Side-chain changes in a minibinder against a DUF3304 protein

The target is a DUF3304 domain-containing protein from Gammaproteobacteria: LIQERHGGASIVVHSVIDRPISYVYVNGNMGGNTFAFDGLNSGGSSAGPYRIEGDTVKIEWELDMTEEQEKSGFQFEKHTITLPMPKREKGQDNFYVLFLPDNQVMVRWVGWGIPGMKDVIDTYRTEK

The starting design is a minibinder of 71 residues: GYYGIASKYFTKEEYLDTVDNTKNLSEEALKRIIEVYLEEAIKQPGRLYFKQKYLLYLGVYKEIMERRAAQ

A model of the two together, with the target as the first chain:
């Protein structure tokens, strides 16, 4: 049987946490930064193409200071997590990374033109 | 403004949107974003994306600092 091969992928970063993220790395590849979630806009930084392969994926990120942290001194929070690699289907050339409260991270392979994490992000939207 | 010098690397719309999204960040947070993109641009010079982001955030930083100084 012929084993399917996938092309390169873009890393797409979203966040629903109320702190900015200075950088995101996916298996050592820089995926960009994102802004503090304001109840409506969850970001969408995109970088690539990269080869993102393996049975697991390592996500590294750094939370920026809030204004309050700036007033009390400079503090950045570094985080890492290793997750099972989600299954990638043919045509899914975007690797979405969504940052959630309590240092949780969700990852998905997503095709072009699809707002790939909208179903999850919408559960965090504030009303108006 | 600064966006004019670097405009071949990003659009006016992208610049203004980024200013709006980062206008409340501390100076240190803005510098951190710039630092990370510069490091990546140096490590991966064949990926124009990082140079474009570096130049974008340099311009955004200058714009935000100018606005704060004018308060």
């Amino acid at each position: 049987l012929i084993q399917e091969r996938h092309g390169g992928a873009s890393i797409v970063v979203h966040s629903v946490i109320d702190r900015p993220i200075s950088y995101v790395y996916v298996n050592g590849n820089m995926g960009g930064n994102t802004f503090a979630f304001d109840g409506l806009n969850s970001g969408g930084s995109s970088a690539g193409p990269y080869r993102i392969e393996g049975d697991t994926v390592k996500i590294e990120w750094e939370l920026d200071m809030t204004e309050e942290q700036e007033k009390s001194g400079f503090q950045f929070e570094k985080h890492t997590i290793t997750l099972p690699m989600p299954k990638r289907e043919k045509g899914q050339d975007n690797f979405y990374v969504l940052f959630l409260p309590d240092n949780q991270v969700m990852v998905r392979w997503v095709g072009w033109g699809i707002p790939g994490m909208k179903d999850v992000i919408d559960t965090y939207r504030t009303e108006k | 403004g600064y966006y004019g010098i670097a405009s071949k690397y990003f659009t006016k719309e992208e610049y203004l949107d980024t200013v709006d999204n980062t206008k409340n960040l501390s100076e240190e947070a803005l510098k951190r974003i710039i630092e990370v993109y510069l490091e990546e641009a140096i490590k991966q010079p064949g990926r124009l994306y990082f140079k474009q982001k570096y130049l974008l955030y340099l311009g955004v930083y200058k714009e935000i600092m100018e606005r704060r100084a004018a308060q």

The site spans strands bearing target S22, Y23, Y25 and M30, loops bearing N33, F35 and Y50, and an acidic edge formed by E62, D64, E67 and E70. Binder helix 2 rests on target F35, helix 3 runs from the acidic edge across the strands, and helix 4 reaches target M30, N33 and S46. All structures and binding effects here are computed predictions, not experimental measurements.

Each mutant is compared with the parent sequence, the best design up to that point. Changes always refer to binder residues.

1. With E28->R in helix 3, predicted affinity is much higher. The glutamate lies against target M65 and F74, in an acidic neighborhood. Arginine forms salt bridges with target D64 and E70, hydrogen-bonds to the M65 backbone and contacts F76. Matching the local charge probably explains the gain, and R28 is carried forward.

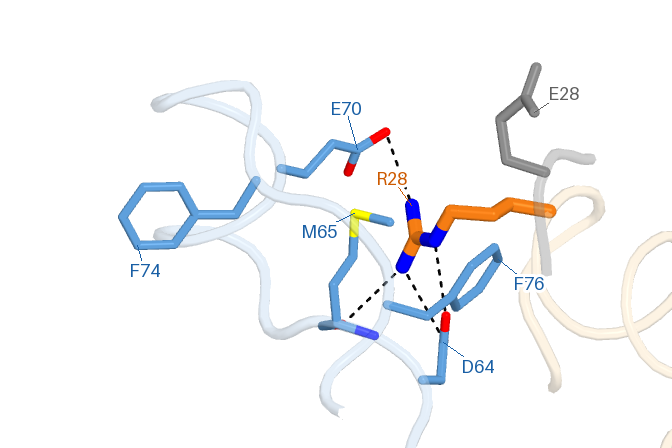
E28->R, with the old side chain gray, the new one orange, and target D64, M65, E70, F74 and F76 blue. Throughout, dashed lines are the polar contacts of just the one model drawn; the discussion ignores those that don't recur across predictions.

2. E40->G in helix 3 and R47->M in the following loop are together predicted to be harmful. Glycine gives up the hydrogen bond to target Y25 and the packing against Y25 and M30. Methionine still meets target Y50 but loses arginine's hydrogen bond to the P49 backbone. Either loss could matter, and neither change is kept.

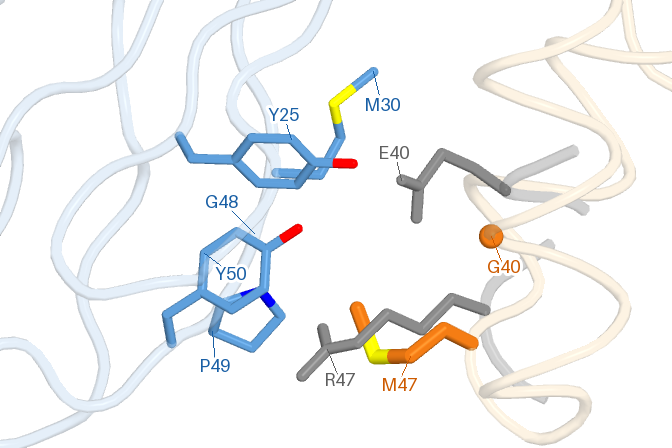
E40->G and R47->M near target Y25, M30, P49 and Y50.

3. T22->A in helix 2, with Y49->E in helix 4, leaves predicted binding about the same. Alanine rests on target F35 as threonine does. Glutamate trades the tyrosine's contacts with target S45, S46 and A47 for a hydrogen bond to the G48 backbone, suggesting that the ring is dispensable. The parent sequence stays.

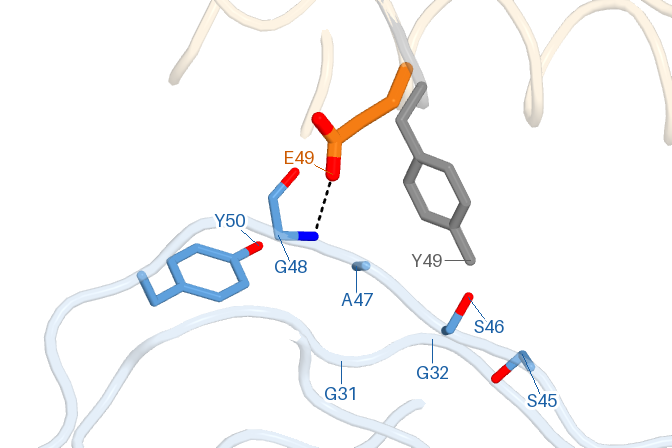
Y49->E beside target S45, S46, A47 and G48.

4. L25->Y, in the loop before helix 3, is paired with Y49->I, and the modelled interface improves. The new tyrosine keeps leucine's contact with target P20 and adds a hydrogen bond to the A36 backbone, which a leucine side chain cannot make. Isoleucine loses the hydrogen bonds to target S45 and S46 and only grazes S46. The contributions cannot be separated here, and both changes enter the parent sequence.

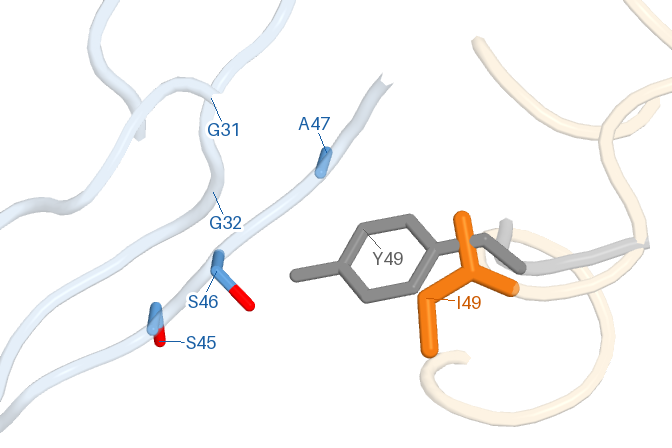
Y49->I beside target S45, S46 and A47.

5. R32->H in helix 3 is predicted to be harmless but brings no gain, so it is not kept. A salt bridge to target E62 becomes a hydrogen bond, and contact with target F76 disappears. Binder N24 and S26 gain backbone hydrogen bonds to target E67 and M65, which may compensate.

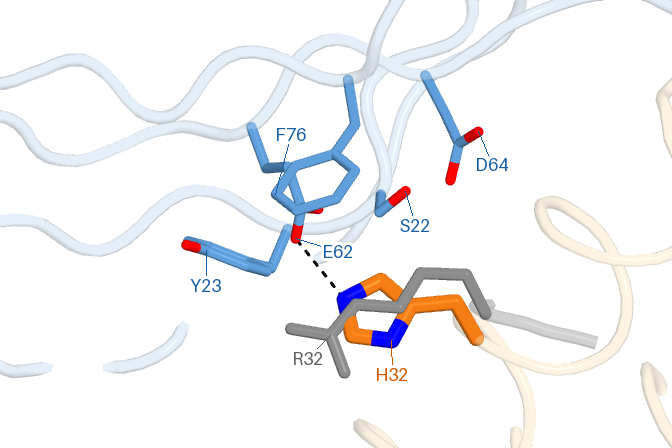
R32->H near target E62, D64 and F76.

6. Combining A29->K with R32->H, both in helix 3, makes predicted binding much weaker. The mutant cannot be placed reliably on the target, so its contacts are unknown. Because histidine alone is tolerated, the lysine, or its pairing with histidine, is implicated. Binder A29 sits against target D64, where a long side chain may not fit despite a complementary charge.

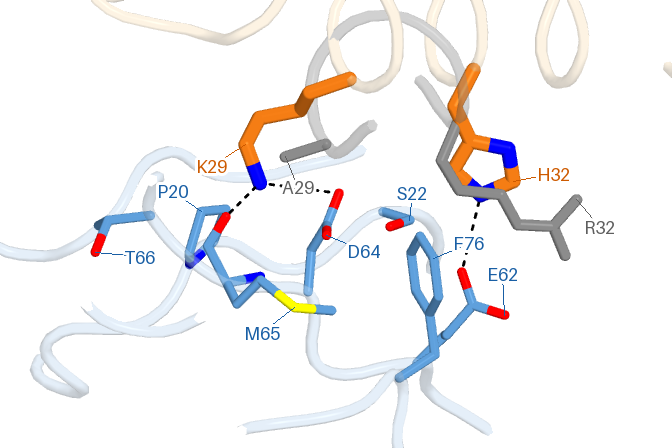
A29->K and R32->H with target E62, D64, M65 and F76.

7. After Y57->M in helix 4, predicted affinity is lower. Tyrosine both lies against target N33 and hydrogen-bonds to it, whereas methionine merely brushes target F35. This single change suggests that the position needs the ring and hydroxyl that engage the asparagine, and that hydrophobic bulk is not enough.

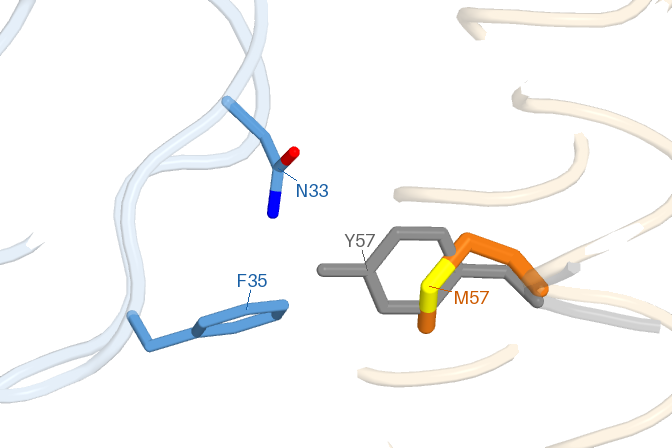
Y57->M beside target N33 and F35.

8. V36->S in helix 3 makes little difference to predicted affinity, and valine is retained. Serine contacts target Y23 just as valine does, so a small side chain seems sufficient here, whether polar or not.

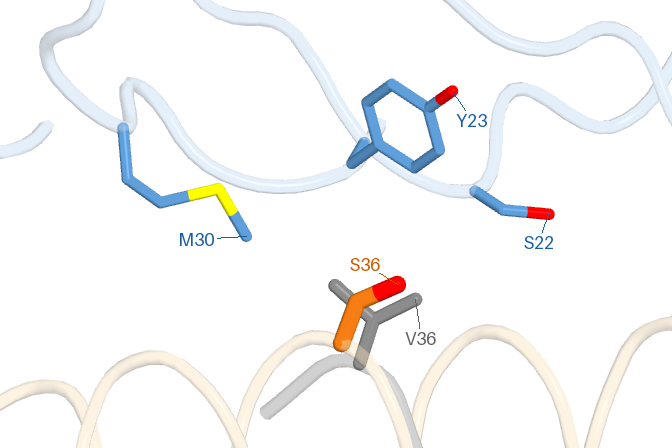
V36->S near target S22, Y23 and M30.

9. The mutant with N21->D in helix 2 and V36->E is predicted to bind far more weakly. Aspartate stays on target F35 but loses the hydrogen bond to N41. Glutamate keeps contact with target Y23 and gains a hydrogen bond to target Y25, while binder R28 loses its salt bridge to target D64. Adding two negative charges near a partly acidic site may outweigh the new bond.

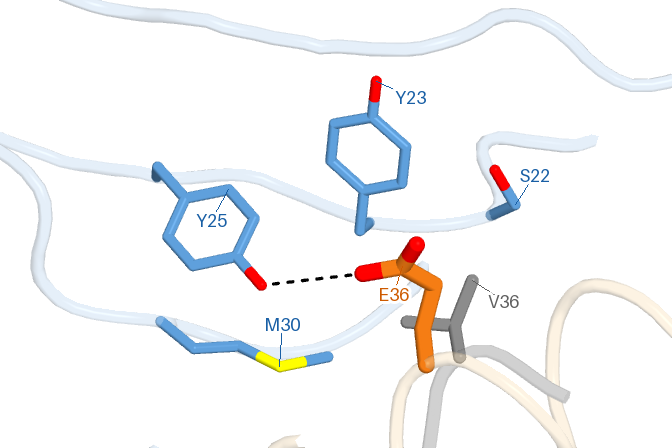
V36->E near target Y23, Y25 and M30.

10. With T22->R in helix 2 and I33->Y in helix 3, the modelled interface deteriorates. Arginine keeps the contact with target F35, tyrosine keeps that with target S22, and both now reach target N33. Elsewhere, binder T18 leaves target F35 and binder N21 loses its bond to target N41. The bulkier pair may displace helix 2.

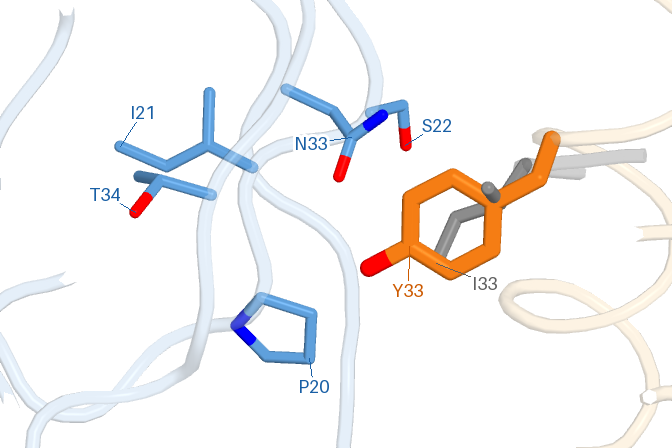
I33->Y among target P20, S22, N33 and T34.

11. R28->N and Y37->F, both in helix 3, are predicted to be very harmful together. Asparagine replaces the salt bridges to target D64 and E70 with a hydrogen bond to E70. Phenylalanine still covers target M30, G32 and N33 but has no hydroxyl to bond with the N33 side chain and backbone. The lost polar contacts probably explain the drop, though each change's share is unknown.

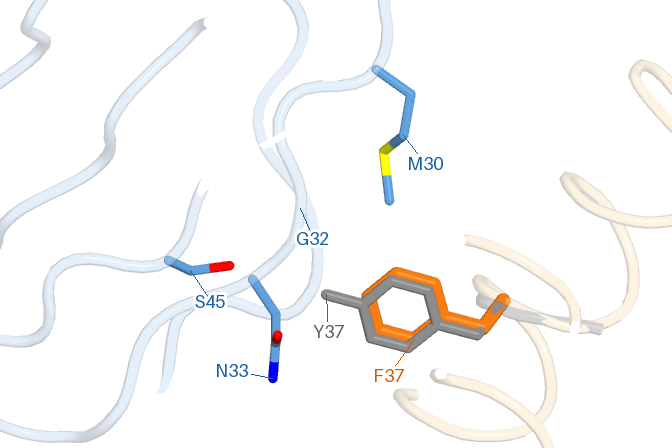
Y37->F against target M30, G32 and N33.

12. Predicted affinity for the mutant with R28->L and Y57->R is much lower. No dependable model of the complex emerges, so only the old contacts offer clues. Leucine cannot form salt bridges with target D64 and E70, and arginine removes the ring that lies on target N33.

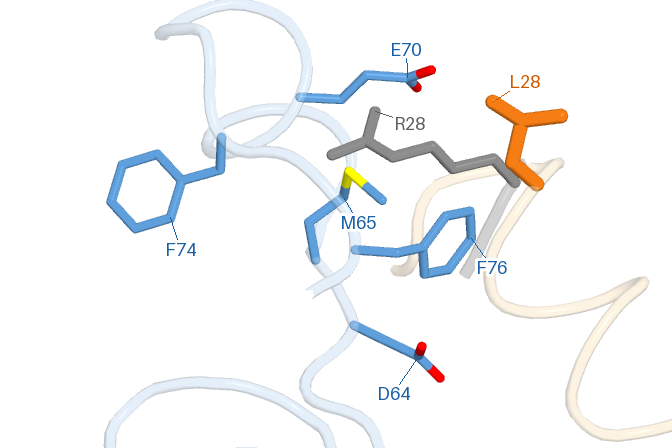
R28->L with target D64, M65 and E70.

13. N21->K with R47->Y gives stronger predicted binding. Lysine stays on target F35 and packs against N41 in place of a hydrogen bond. Tyrosine preserves the bond to the target P49 backbone and spreads over G48, P49 and Y50. Meanwhile, binder R28 releases target M65 and E70, and binder N24 and S26 pair with the target backbone. Broader packing by the ring may help, but neither change is tested alone. Both are carried forward.

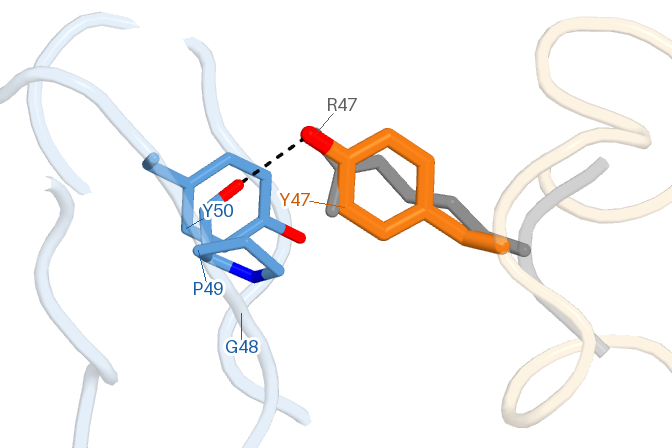
R47->Y along target G48, P49 and Y50.

14. I33->V in helix 3 is predicted to be neutral. The shorter branched side chain still reaches target S22, so isoleucine's extra carbon appears to add little. The parent sequence keeps I33.

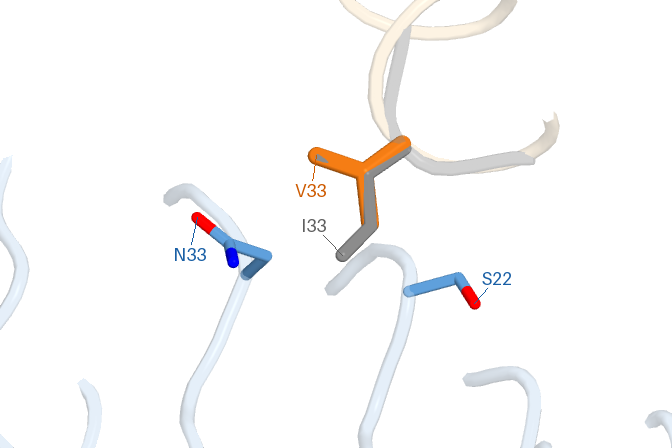
I33->V near target S22 and N33.

15. When I33->Q accompanies Y57->L, predicted binding is weaker. Glutamine exchanges packing against target S22 for glancing contacts with P20, N33, T34 and D64. Leucine loses target N33 and finds no lasting partner. This echoes the methionine mutant at position 57, although glutamine may also contribute.

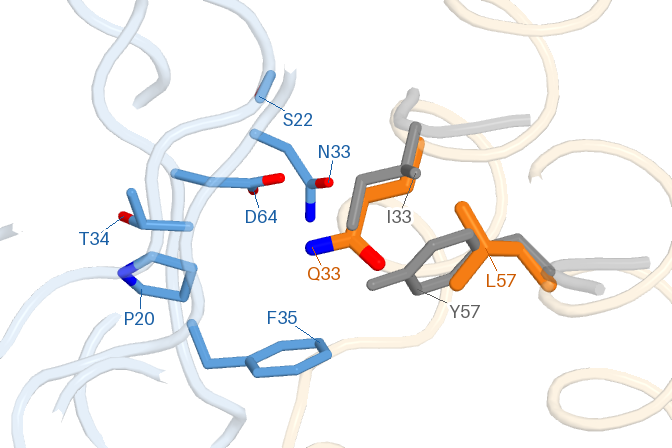
I33->Q and Y57->L near target P20, S22, N33 and F35.

16. A mutant carrying K21->Q and Y25->L is predicted to bind more weakly. Glutamine remains on target F35 and restores a hydrogen bond to N41. Leucine keeps target P20 but gives up the bond to the A36 backbone. Together with mutant 4, this hints that the tyrosine hydroxyl is useful, though each comparison includes a second change.

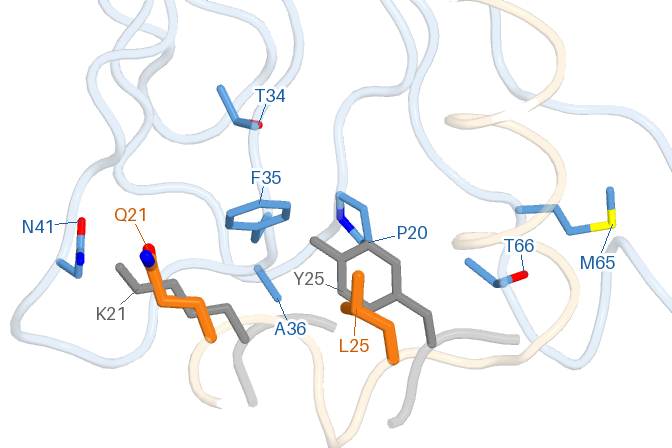
K21->Q and Y25->L near target P20, F35, A36 and N41.

17. With F50->L and Y57->E in helix 4, the modelled interface deteriorates sharply. Phenylalanine lies on target M30 and A47, whereas leucine meets target Y50 instead. Glutamate hardly reaches target N33, and distant binder S26 loses its bonds to target M65. Such scattered differences suggest that the binder shifts when both rings are removed.

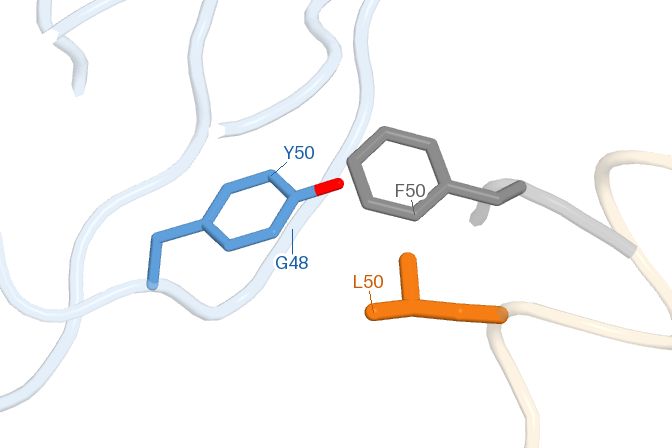
F50->L near target G48 and Y50, with the old binder laid onto the new pose.

The best design overall is mutant 13: GYYGIASKYFTKEEYLDTVDKTKNYSERALKRIIEVYLEEAIKQPGYLIFKQKYLLYLGVYKEIMERRAAQ

It carries E28->R, L25->Y, Y49->I, N21->K and R47->Y. Its interface is modelled with confidence, and it is predicted to bind much more tightly than the starting design.

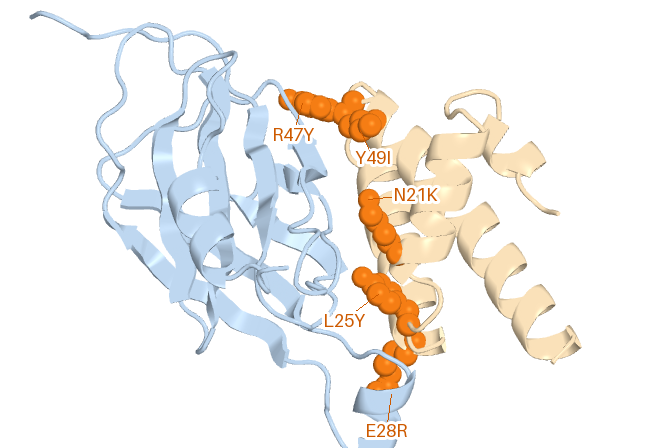
The final complex, with the target pale blue, the binder pale orange and side chains that differ from the start as orange spheres.

Against this target, the predictions favor arginine at binder position 28, facing the acidic edge. It gives the clearest gain from a single change, although its contacts do not persist in the final model. They also favor tyrosines at binder positions 37 and 57 to hydrogen-bond with target N33, and at 25 and 47 to bond with loop backbone. Binder F50 and E40 cover target M30, with E40 also bonding to target Y25, while binder K21 rests on target F35. Apart from positions 28 and 57, these preferences come from paired changes.

Small side chains appear to suit binder positions 29 and 36, and a compact branched one suits 33. Position 32 accepts arginine or histidine opposite target E62, and 49 is permissive. The predictions argue against added bulk at 29 or at 22 and 33 together, acids at 21 and 36 together, and removal of the tyrosines that hold target N33.